The target was a NIPSNAP domain-containing protein from Paenibacillus. Its site drew on helices, a strand and neighbouring loops, mixing hydrophobic side chains with polar and acidic ones.

Target sequence: MCKVFVEYTIDQENRLTYLYYMQKIIKQTGLELFEGTDQPGLFIEIWSDVNYTDYESMKIERLNPIKGSVWESFEDMILGGLSKLHIWHFSNPHTE

The binder was a nanobody (VHH), which began as: EVQLVESGGGLVQAGGSLRLSCVASGITLGLSTTAWYRQPPGNERDWVATILKSKTEYADSVKGRFTVSRDNAKNTLYLQMNSLEPEDTATYYCWDFLKNIWGQGTLVTVSS

Here is the predicted structure of the unmutated complex.
């Protein structure tokens, strides 16, 4: 099993707009979205069943969104811009 | 380059079957909703079918006749069209939600 975690902080002024925007994305992707209990505005996206090759493509897309994509406006909402968007790939630990 | 390329269109008699393919490059199809649309001659582009993971939805006019599927290993979206009717004549397009891009289309002509 593989998961991708995407983490960023949303500027307080953009929170409502971000959540309306993300409601559409969640519906069309099935990602799970969480906000930090002790860190309001810190969000984590969890994407299930993403292999490493697809993660590599996703990372490029999230950090360099193409014009017209759903990610294009994310830089303006993320506190500190896309340089503060962090993305990781995790898989089940191996037992040997 | 990011693109979607449809294929499998052609001329078929009413009652026949066709399978359309949409091959994606530069994007990963399995991460979001992908869909088939069609544009009948002289008309607007109409929604046909949508797939997100294992969930599929269909326009009423094609339910029970069309099946959408996706092969993530081949990065390809399929539309199996059975019991074709002249009203199914259209250019068929695939669409990806995350990239908000369309393919160039493939023409399906159903003759009586």
């Amino acid at each position: 099993m593989c998961k991708v975690f995407v983490e960023y902080t949303i500027d307080q002024e953009n929170r409502l707009t971000y959540l309306y925007y993300m409601q559409k994305i969640i519906k069309q992707t099935g990602l799970e979205l969480f906000e930090g209990t002790d860190q309001p505005g810190l969000f984590i996206e969890i994407w299930s069943d993403v292999n490493y090759t697809d993660y590599e493509s996703m990372k490029i897309e999230r950090l360099n969104p193409i014009k017209g994509s759903v990610w294009e406006s994310f830089e303006d909402m993320i506190l500190g811009g896309l340089s503060k968007l962090h993305i990781w790939h995790f898989s089940n630990p191996h037992t040997e | 380059e990011v693109q979607l390329v449809e294929s499998g269109g052609g001329l078929v008699q009413a009652g026949g079957s066709l399978r359309l393919s949409c091959v994606a490059s530069g994007i990963t199809l399995g991460l979001s909703t992908t869909a088939w649309y069609r544009q009948p001659p002289g008309n607007e582009r109409d929604w046909v079918a949508t797939i997100l993971k294992s969930k599929t939805e269909y326009a009423d006019s094609v339910k029970g006749r069309f099946t959408v599927s996706r092969d993530n290993a081949k990065n390809t979206l399929y539309l199996q069209m059975n019991s074709l009717e002249p009203e199914d004549t259209a250019t068929y397009y695939c669409w990806d939600f995350l990239k908000n891009i369309w393919g160039q289309g493939t023409l399906v002509t159903v003759s009586s």

Residues are numbered sequentially along each chain, not by an antibody scheme. All structures and effects on binding described here were computed, not measured.

In the starting complex, the binder's CDR1 loop placed Thr28, Leu31 and Thr33 against the target, CDR2 supplied Leu52, and CDR3 contributed Phe97, Leu98 and Lys99. Each trial mutated the best design so far, called the current lead.

## Trial 1: position 97

Mutating phenylalanine 97 to valine was predicted to be severely damaging. The aromatic ring had rested against the target's Ile25, Gln28 and Val70, and with valine the model found no reliable binding arrangement. A short, branched side chain probably could not span that surface.

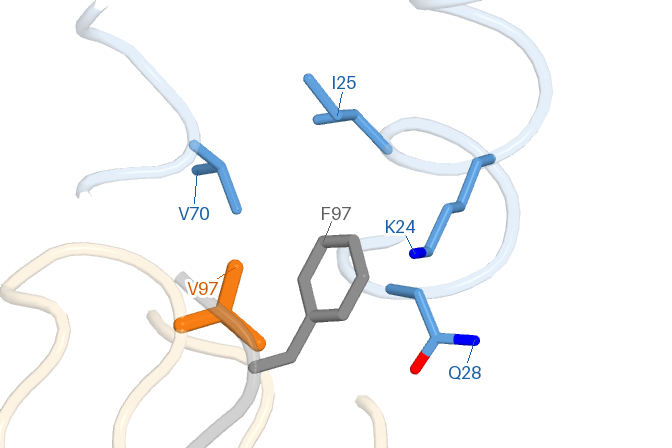
Phenylalanine 97 (old side chain, gray) to valine (new, orange), with target residues Lys24, Ile25, Gln28 and Val70 in blue. Each close-up shows one of several predicted models, with close polar atoms joined by dashes; the text follows the consensus of the predictions, so the two can differ.

## Trial 2: position 32

With serine 32 changed to arginine, the design ranked far lower. This CDR1 serine had only grazed the target's Gln28 and Thr29, yet the variant could not be placed with confidence. There was little contact to lose, so arginine's bulk or charge may have been the difficulty.

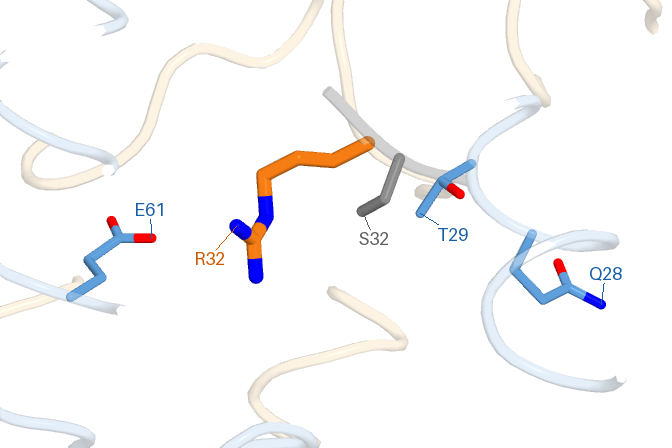
Serine 32 to arginine, overlaid on the earlier pose, near target Gln28, Thr29 and Glu61.

## Trial 3: position 28

Threonine 28 to glycine was predicted to be tolerated, leaving the current lead in place. Threonine had packed against the target's Asp54 and hydrogen-bonded to it, whereas glycine scarcely reached it. Elsewhere, the binder's Leu98 gained contact with target Trp47, and its Lys99 lost contact with target Ile66. The hydrogen bond to Asp54 appeared dispensable.

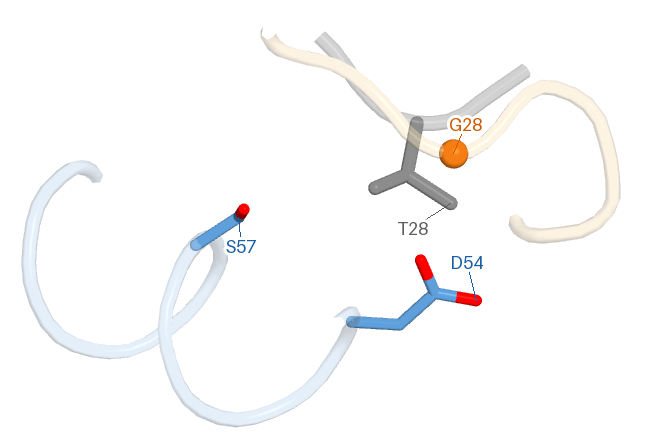
Threonine 28 to glycine, beside target Asp54 and Ser57.

## Trial 4: position 98

Changing leucine 98 to tyrosine made the nanobody much less likely to bind, by the model. Leucine had nestled among the target's Thr29, Val70 and Trp71, while its backbone hydrogen-bonded to that of Val70. No dependable complex emerged with tyrosine, whose larger, rigid ring and polar hydroxyl may have fitted this mostly hydrophobic spot poorly.

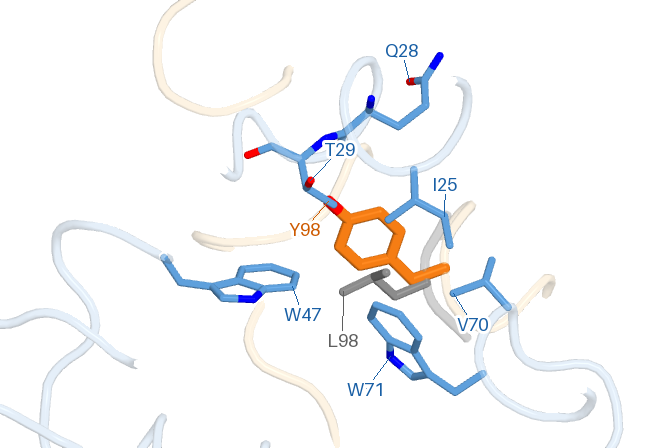
Leucine 98 to tyrosine, overlaid on the earlier pose, among target Thr29, Trp47, Val70 and Trp71.

## Trial 5: positions 97 and 98

Phenylalanine 97 to aspartate, combined with leucine 98 to glycine, ranked far lower. The original pair had covered the target's Ile25, Gln28, Thr29, Val70 and Trp71, and the variant had no convincing position on the target. Exchanging two hydrophobic side chains for a charge and a bare backbone plausibly undid that packing, although the two effects could not be separated.

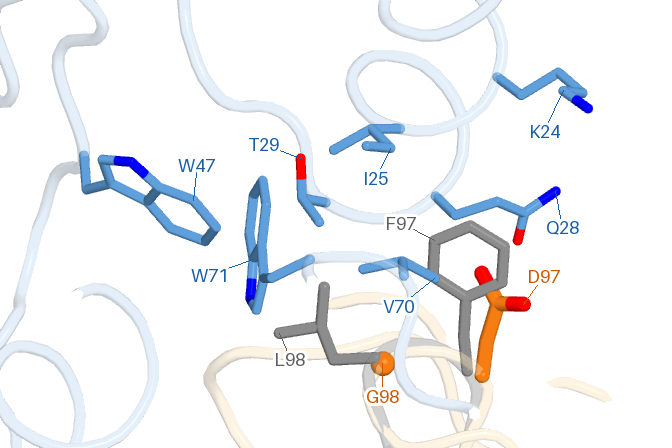
Phenylalanine 97 to aspartate and leucine 98 to glycine, overlaid on the earlier pose, with target Ile25, Gln28, Thr29, Val70 and Trp71.

## Trial 6: position 53

The mutation of lysine 53 to glutamine in CDR2 was predicted to be highly damaging. Lysine had made only glancing contact with the target's Thr29, but its neutral replacement left the binder's placement uncertain. The contacts did not explain so large an effect.

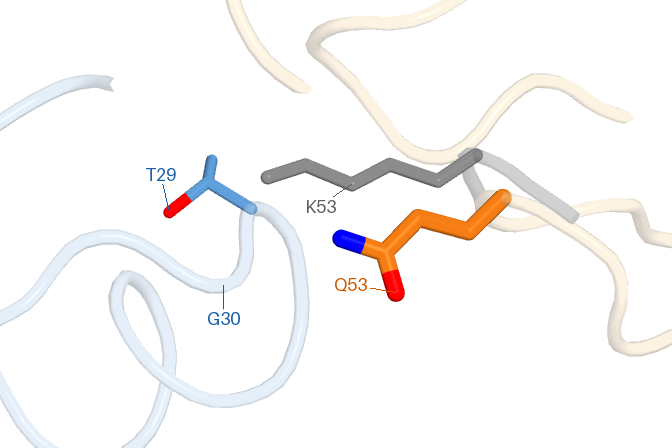
Lysine 53 to glutamine, near target Thr29 and Gly30.

## Trial 7: position 97

A variant carrying phenylalanine 97 to serine ranked far below the current lead. The ring's packing against target Ile25, Gln28 and Val70 gave way to a complex too uncertain to interpret. Small, polar serine presumably offered too little surface to those hydrophobic partners.

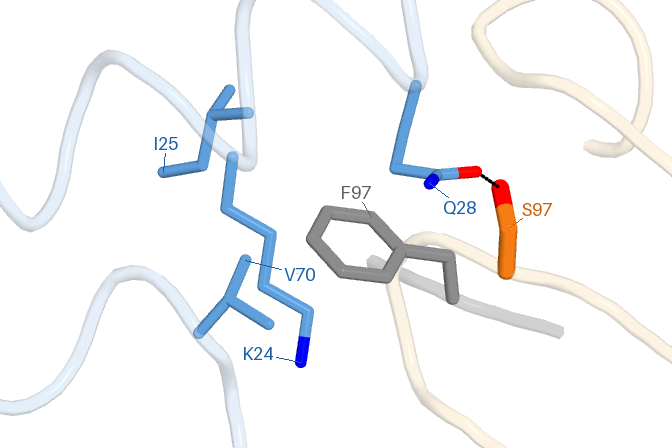
Phenylalanine 97 to serine, facing target Lys24, Ile25, Gln28 and Val70.

## Trial 8: position 99

Lysine 99 to arginine was predicted to be advantageous, and the variant became the current lead. Lysine had formed a salt bridge with the target's Glu61 and lain against both Glu61 and Ile66. Arginine kept the interactions with Glu61 but not the packing with Ile66, and the binder's Leu31 lost contact with target Met58. Arginine's flat guanidinium group may have paired better with the carboxylate, though the contacts alone did not account for the gain.

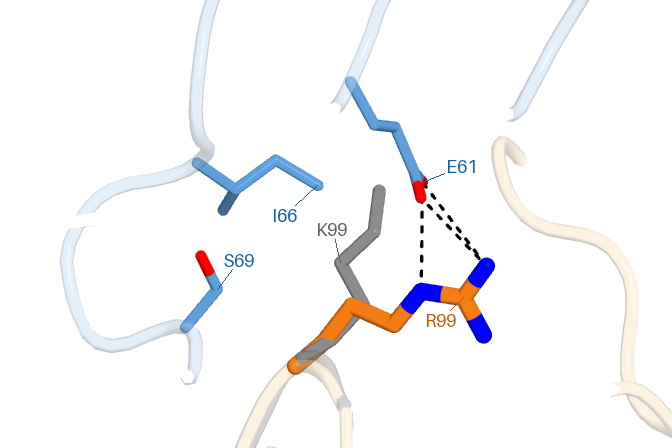
Lysine 99 to arginine, with target Glu61, Ile66 and Ser69.

## Trial 9: positions 32 and 52

Together, serine 32 to glutamine and leucine 52 to asparagine made binding much less likely, by the model. Position 32 stayed at the fringe of the interface. Leucine, however, had leaned on the target's Gln28 and Thr29, while asparagine merely brushed Gln28. The lost nonpolar packing was a plausible cause, but the longer side chain at 32 could also have contributed.

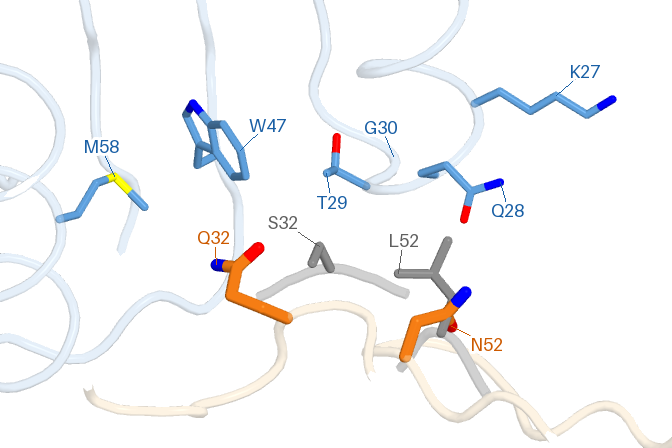
Serine 32 to glutamine and leucine 52 to asparagine, near target Lys27, Gln28, Thr29 and Gly30.

## Trial 10: position 97

The design ranked far lower after mutation of phenylalanine 97 to methionine. In the current lead, the ring touched the target's Lys24 as well as Ile25, Gln28 and Val70. Methionine yielded no trustworthy arrangement, suggesting that a flexible hydrophobic chain could not stand in for a broad, flat one.

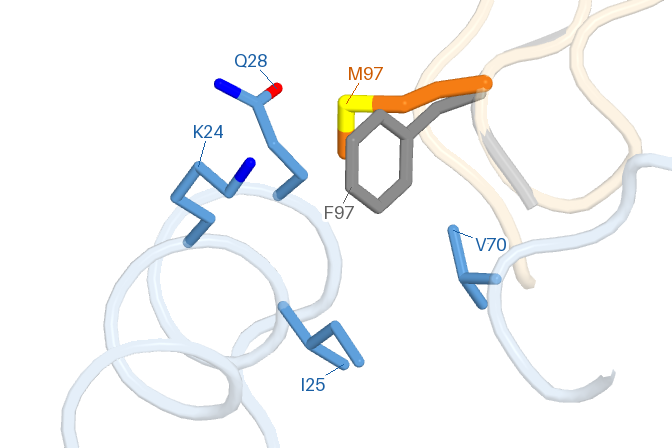
Phenylalanine 97 to methionine, overlaid on the earlier pose, with target Lys24, Ile25, Gln28 and Val70.

## Trial 11: positions 31 and 32

Pairing leucine 31 to lysine with serine 32 to asparagine was predicted to be very damaging. Leucine had sat against the target's Val50, and serine had lightly touched its Gln28 and Thr29. The model could not settle the variant on the target. A charge beside hydrophobic Val50 might have been unfavorable, as might extra bulk at 32.

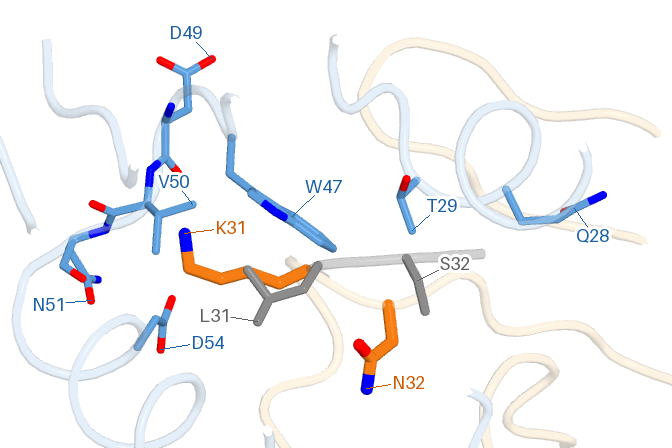
Leucine 31 to lysine and serine 32 to asparagine, overlaid on the earlier pose, near target Gln28, Thr29, Val50 and Asp54.

## Trial 12: position 97

Phenylalanine 97 to leucine left the nanobody far less likely to bind, by the model. No reliable interface replaced the ring's contacts with target Lys24, Ile25, Gln28 and Val70. Since leucine is also strongly hydrophobic, the result pointed to a need for phenylalanine's size or shape.

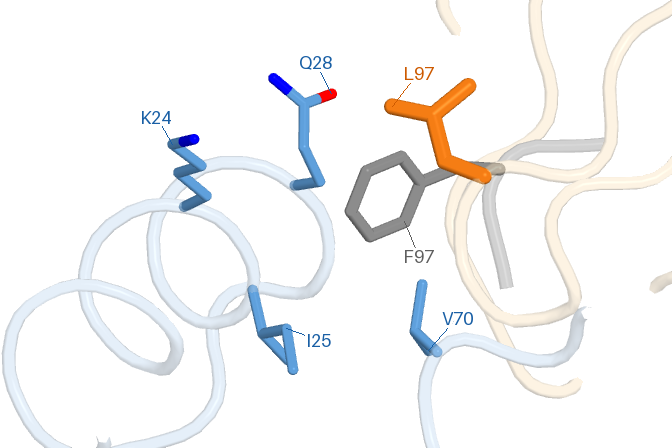
Phenylalanine 97 to leucine, beside target Lys24, Ile25, Gln28 and Val70.

## Trial 13: positions 53 and 98

The combination of lysine 53 to histidine and leucine 98 to tyrosine ranked far lower. Lysine had skimmed the target's Thr29 and Ser48, while leucine had packed against its Thr29 and Trp71 and shared a backbone hydrogen bond with Val70. The variant's placement was unresolved. Tyrosine alone had done comparable harm earlier, so the effect of histidine remained unknown.

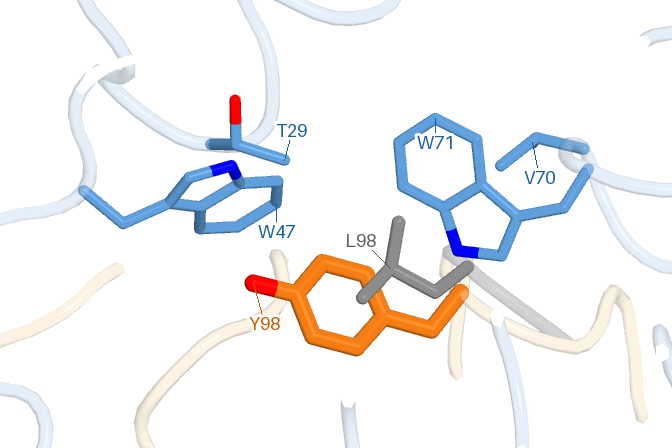
Leucine 98 to tyrosine, overlaid on the earlier pose, with target Thr29, Trp47, Val70 and Trp71.

## Trial 14: positions 34 and 99

With threonine 34 to asparagine and arginine 99 to serine, the design ranked higher, and both mutations were carried forward in the current lead. Position 34, in CDR1, had no steady contact with the target before or after. Serine gave up the salt bridge to target Glu61 and only grazed Ile66, Gly68 and Ser69.

Meanwhile, the binder's Thr28 gained a hydrogen bond to target Ser57, its Leu31 regained target Met58, and its Leu98 reached target Trp47. A smaller residue at 99 may have let the loops settle more closely, or asparagine may have adjusted CDR1 from within. Neither mutation was tested alone.

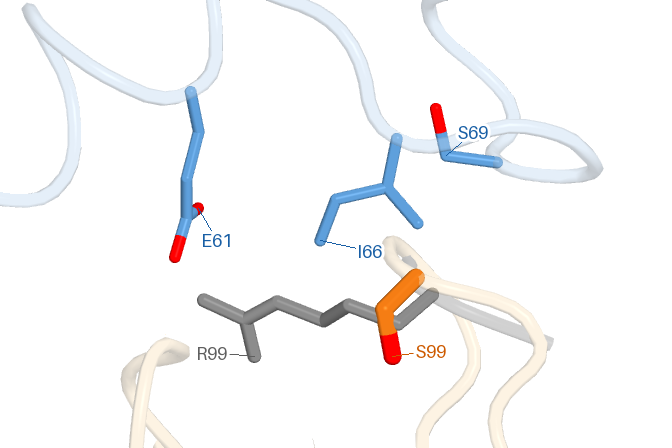
Arginine 99 to serine, near target Glu61, Ile66 and Ser69.

## Trial 15: positions 33 and 52

Threonine 33 to glutamine, together with leucine 52 to asparagine, was predicted to be strongly damaging. Threonine had hydrogen-bonded to both the backbone and the side chain of the target's Gln28. Glutamine kept packing and a side-chain hydrogen bond, but the bonds to the target's backbone disappeared.

Asparagine again lost leucine's packing against target Gln28 and Thr29, and Thr29 now met the binder's Ser32 instead of its Leu98. Either mutation could have loosened the fit around this helix.

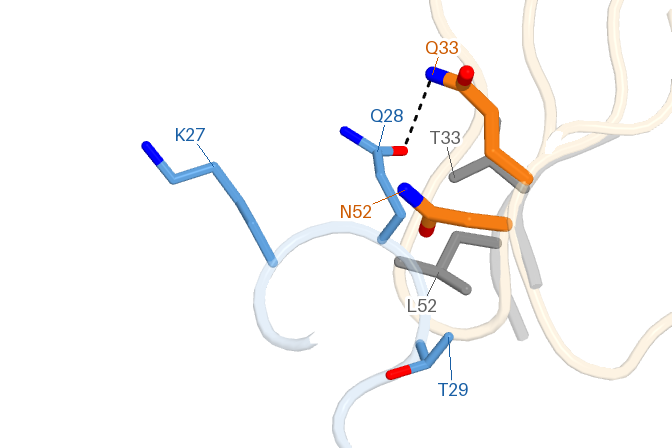
Threonine 33 to glutamine and leucine 52 to asparagine, with target Lys27, Gln28 and Thr29.

## Trial 16: position 98

After mutation of leucine 98 to methionine, the design ranked about the same, and leucine was retained. Methionine preserved packing with the target's Trp47 and Trp71 and the backbone hydrogen bond to Val70, though it no longer packed against Thr29 or Val70. Its flexible, nonpolar chain probably adapted to the tryptophans in a way that tyrosine could not.

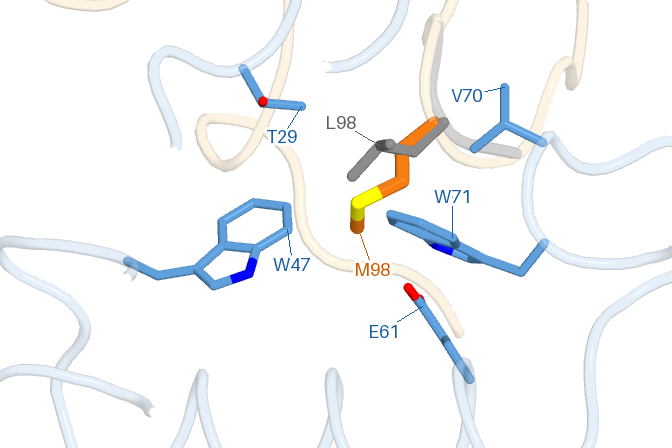
Leucine 98 to methionine, among target Thr29, Trp47, Val70 and Trp71.

## Trial 17: position 27

Isoleucine 27 to methionine, in CDR1, left the nanobody about as likely to bind, by the model, and was not adopted. Isoleucine had rested against the target's Glu61, whereas methionine made no consistent contact. That packing seemed to contribute little.

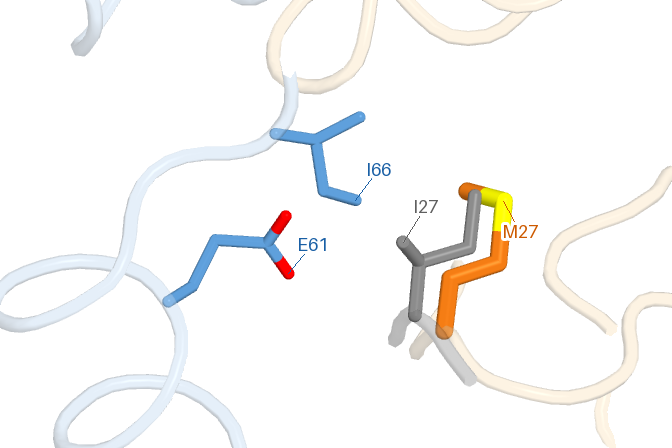
Isoleucine 27 to methionine, near target Glu61 and Ile66.

## Trial 18: position 97

Phenylalanine 97 to leucine, now made in the lead carrying Asn34 and Ser99, ranked far lower. This time the complex could be interpreted: leucine kept contact with the target's Gln28 but lost Lys24, Ile25 and Val70. The binder's Thr28 also lost its hydrogen bond to target Ser57. The ring appeared to bridge a helix and a loop of the target that leucine could not reach together.

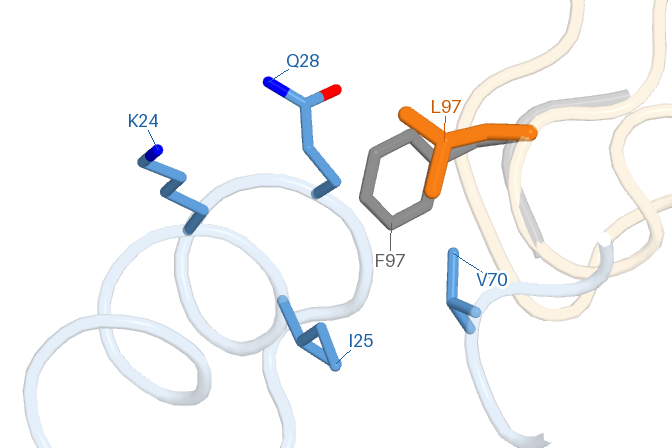
Phenylalanine 97 to leucine, facing target Lys24, Ile25, Gln28 and Val70.

## Trial 19: position 28

Changing threonine 28 to lysine was predicted to be tolerated, without displacing the current lead. Lysine still packed against the target's Asp54 and added a salt bridge to it, but the hydrogen bonds to target Ser57 and Glu61 were lost. The gain and losses may have offset each other, or all may have mattered little, as the result with glycine suggested.

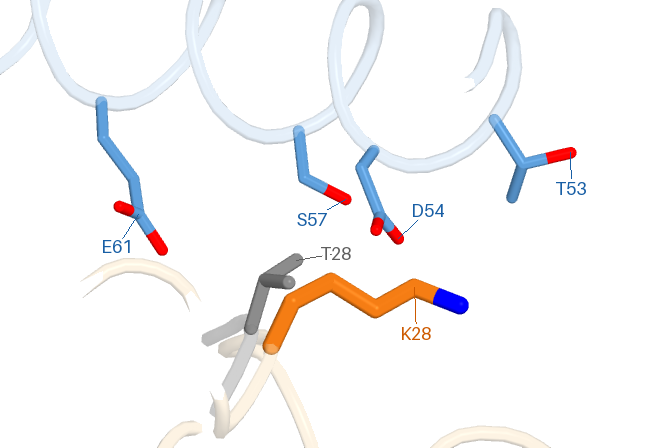
Threonine 28 to lysine, with target Thr53, Asp54, Ser57 and Glu61.

## The resulting design

The best design overall came from trial 14. It differed from the start by threonine 34 to asparagine and lysine 99 to serine, the latter by way of arginine. It ranked far higher than the starting nanobody, and its interface was predicted with confidence. At the edges, the binder's framework residue Val2 lay against target Ile66, and its Asn100 hydrogen-bonded to the backbone of target Gly68.

Final sequence: EVQLVESGGGLVQAGGSLRLSCVASGITLGLSTNAWYRQPPGNERDWVATILKSKTEYADSVKGRFTVSRDNAKNTLYLQMNSLEPEDTATYYCWDFLSNIWGQGTLVTVSS

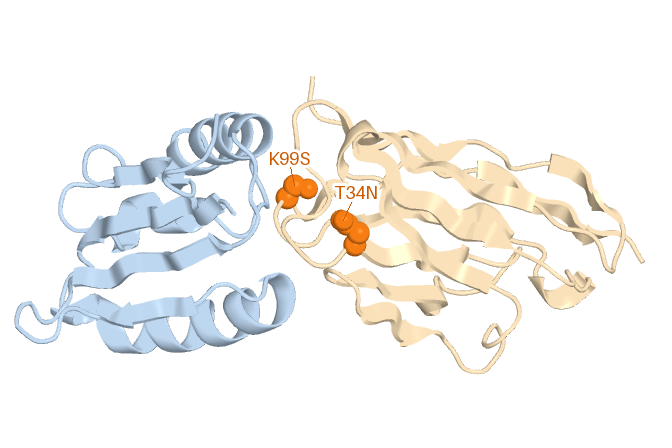
The whole final complex, with the target pale blue, the binder pale orange and the side chains that differ from the start as orange spheres.

## What the predictions favored

The predictions favored a hydrophobic pair in CDR3. Position 97 called for phenylalanine, spread across the target's Lys24, Ile25, Gln28 and Val70. Every replacement tried ranked far lower, although no other aromatic residue was tested. Position 98 suited leucine or methionine against the target's Trp47 and Trp71, with a backbone hydrogen bond to Val70, and tyrosine was to be avoided there.

Around this pair, the favored designs kept Thr33 hydrogen-bonded to target Gln28, Leu52 against target Gln28 and Thr29, and Leu31 beside target Val50, though the evidence for these three came only from double mutations. A small serine at 32 and lysine at 53 were also best retained, since their sparse contacts did not make them safe to change.

Binder positions 27 and 28 allowed more freedom. At 99, arginine was preferred to lysine, yet serine accompanied by Asn34 ranked higher still, so a salt bridge to target Glu61 was optional. Overall, the predictions favored well-fitted hydrophobic packing and backbone hydrogen bonds, and argued against trading the central nonpolar side chains for small, polar or charged ones.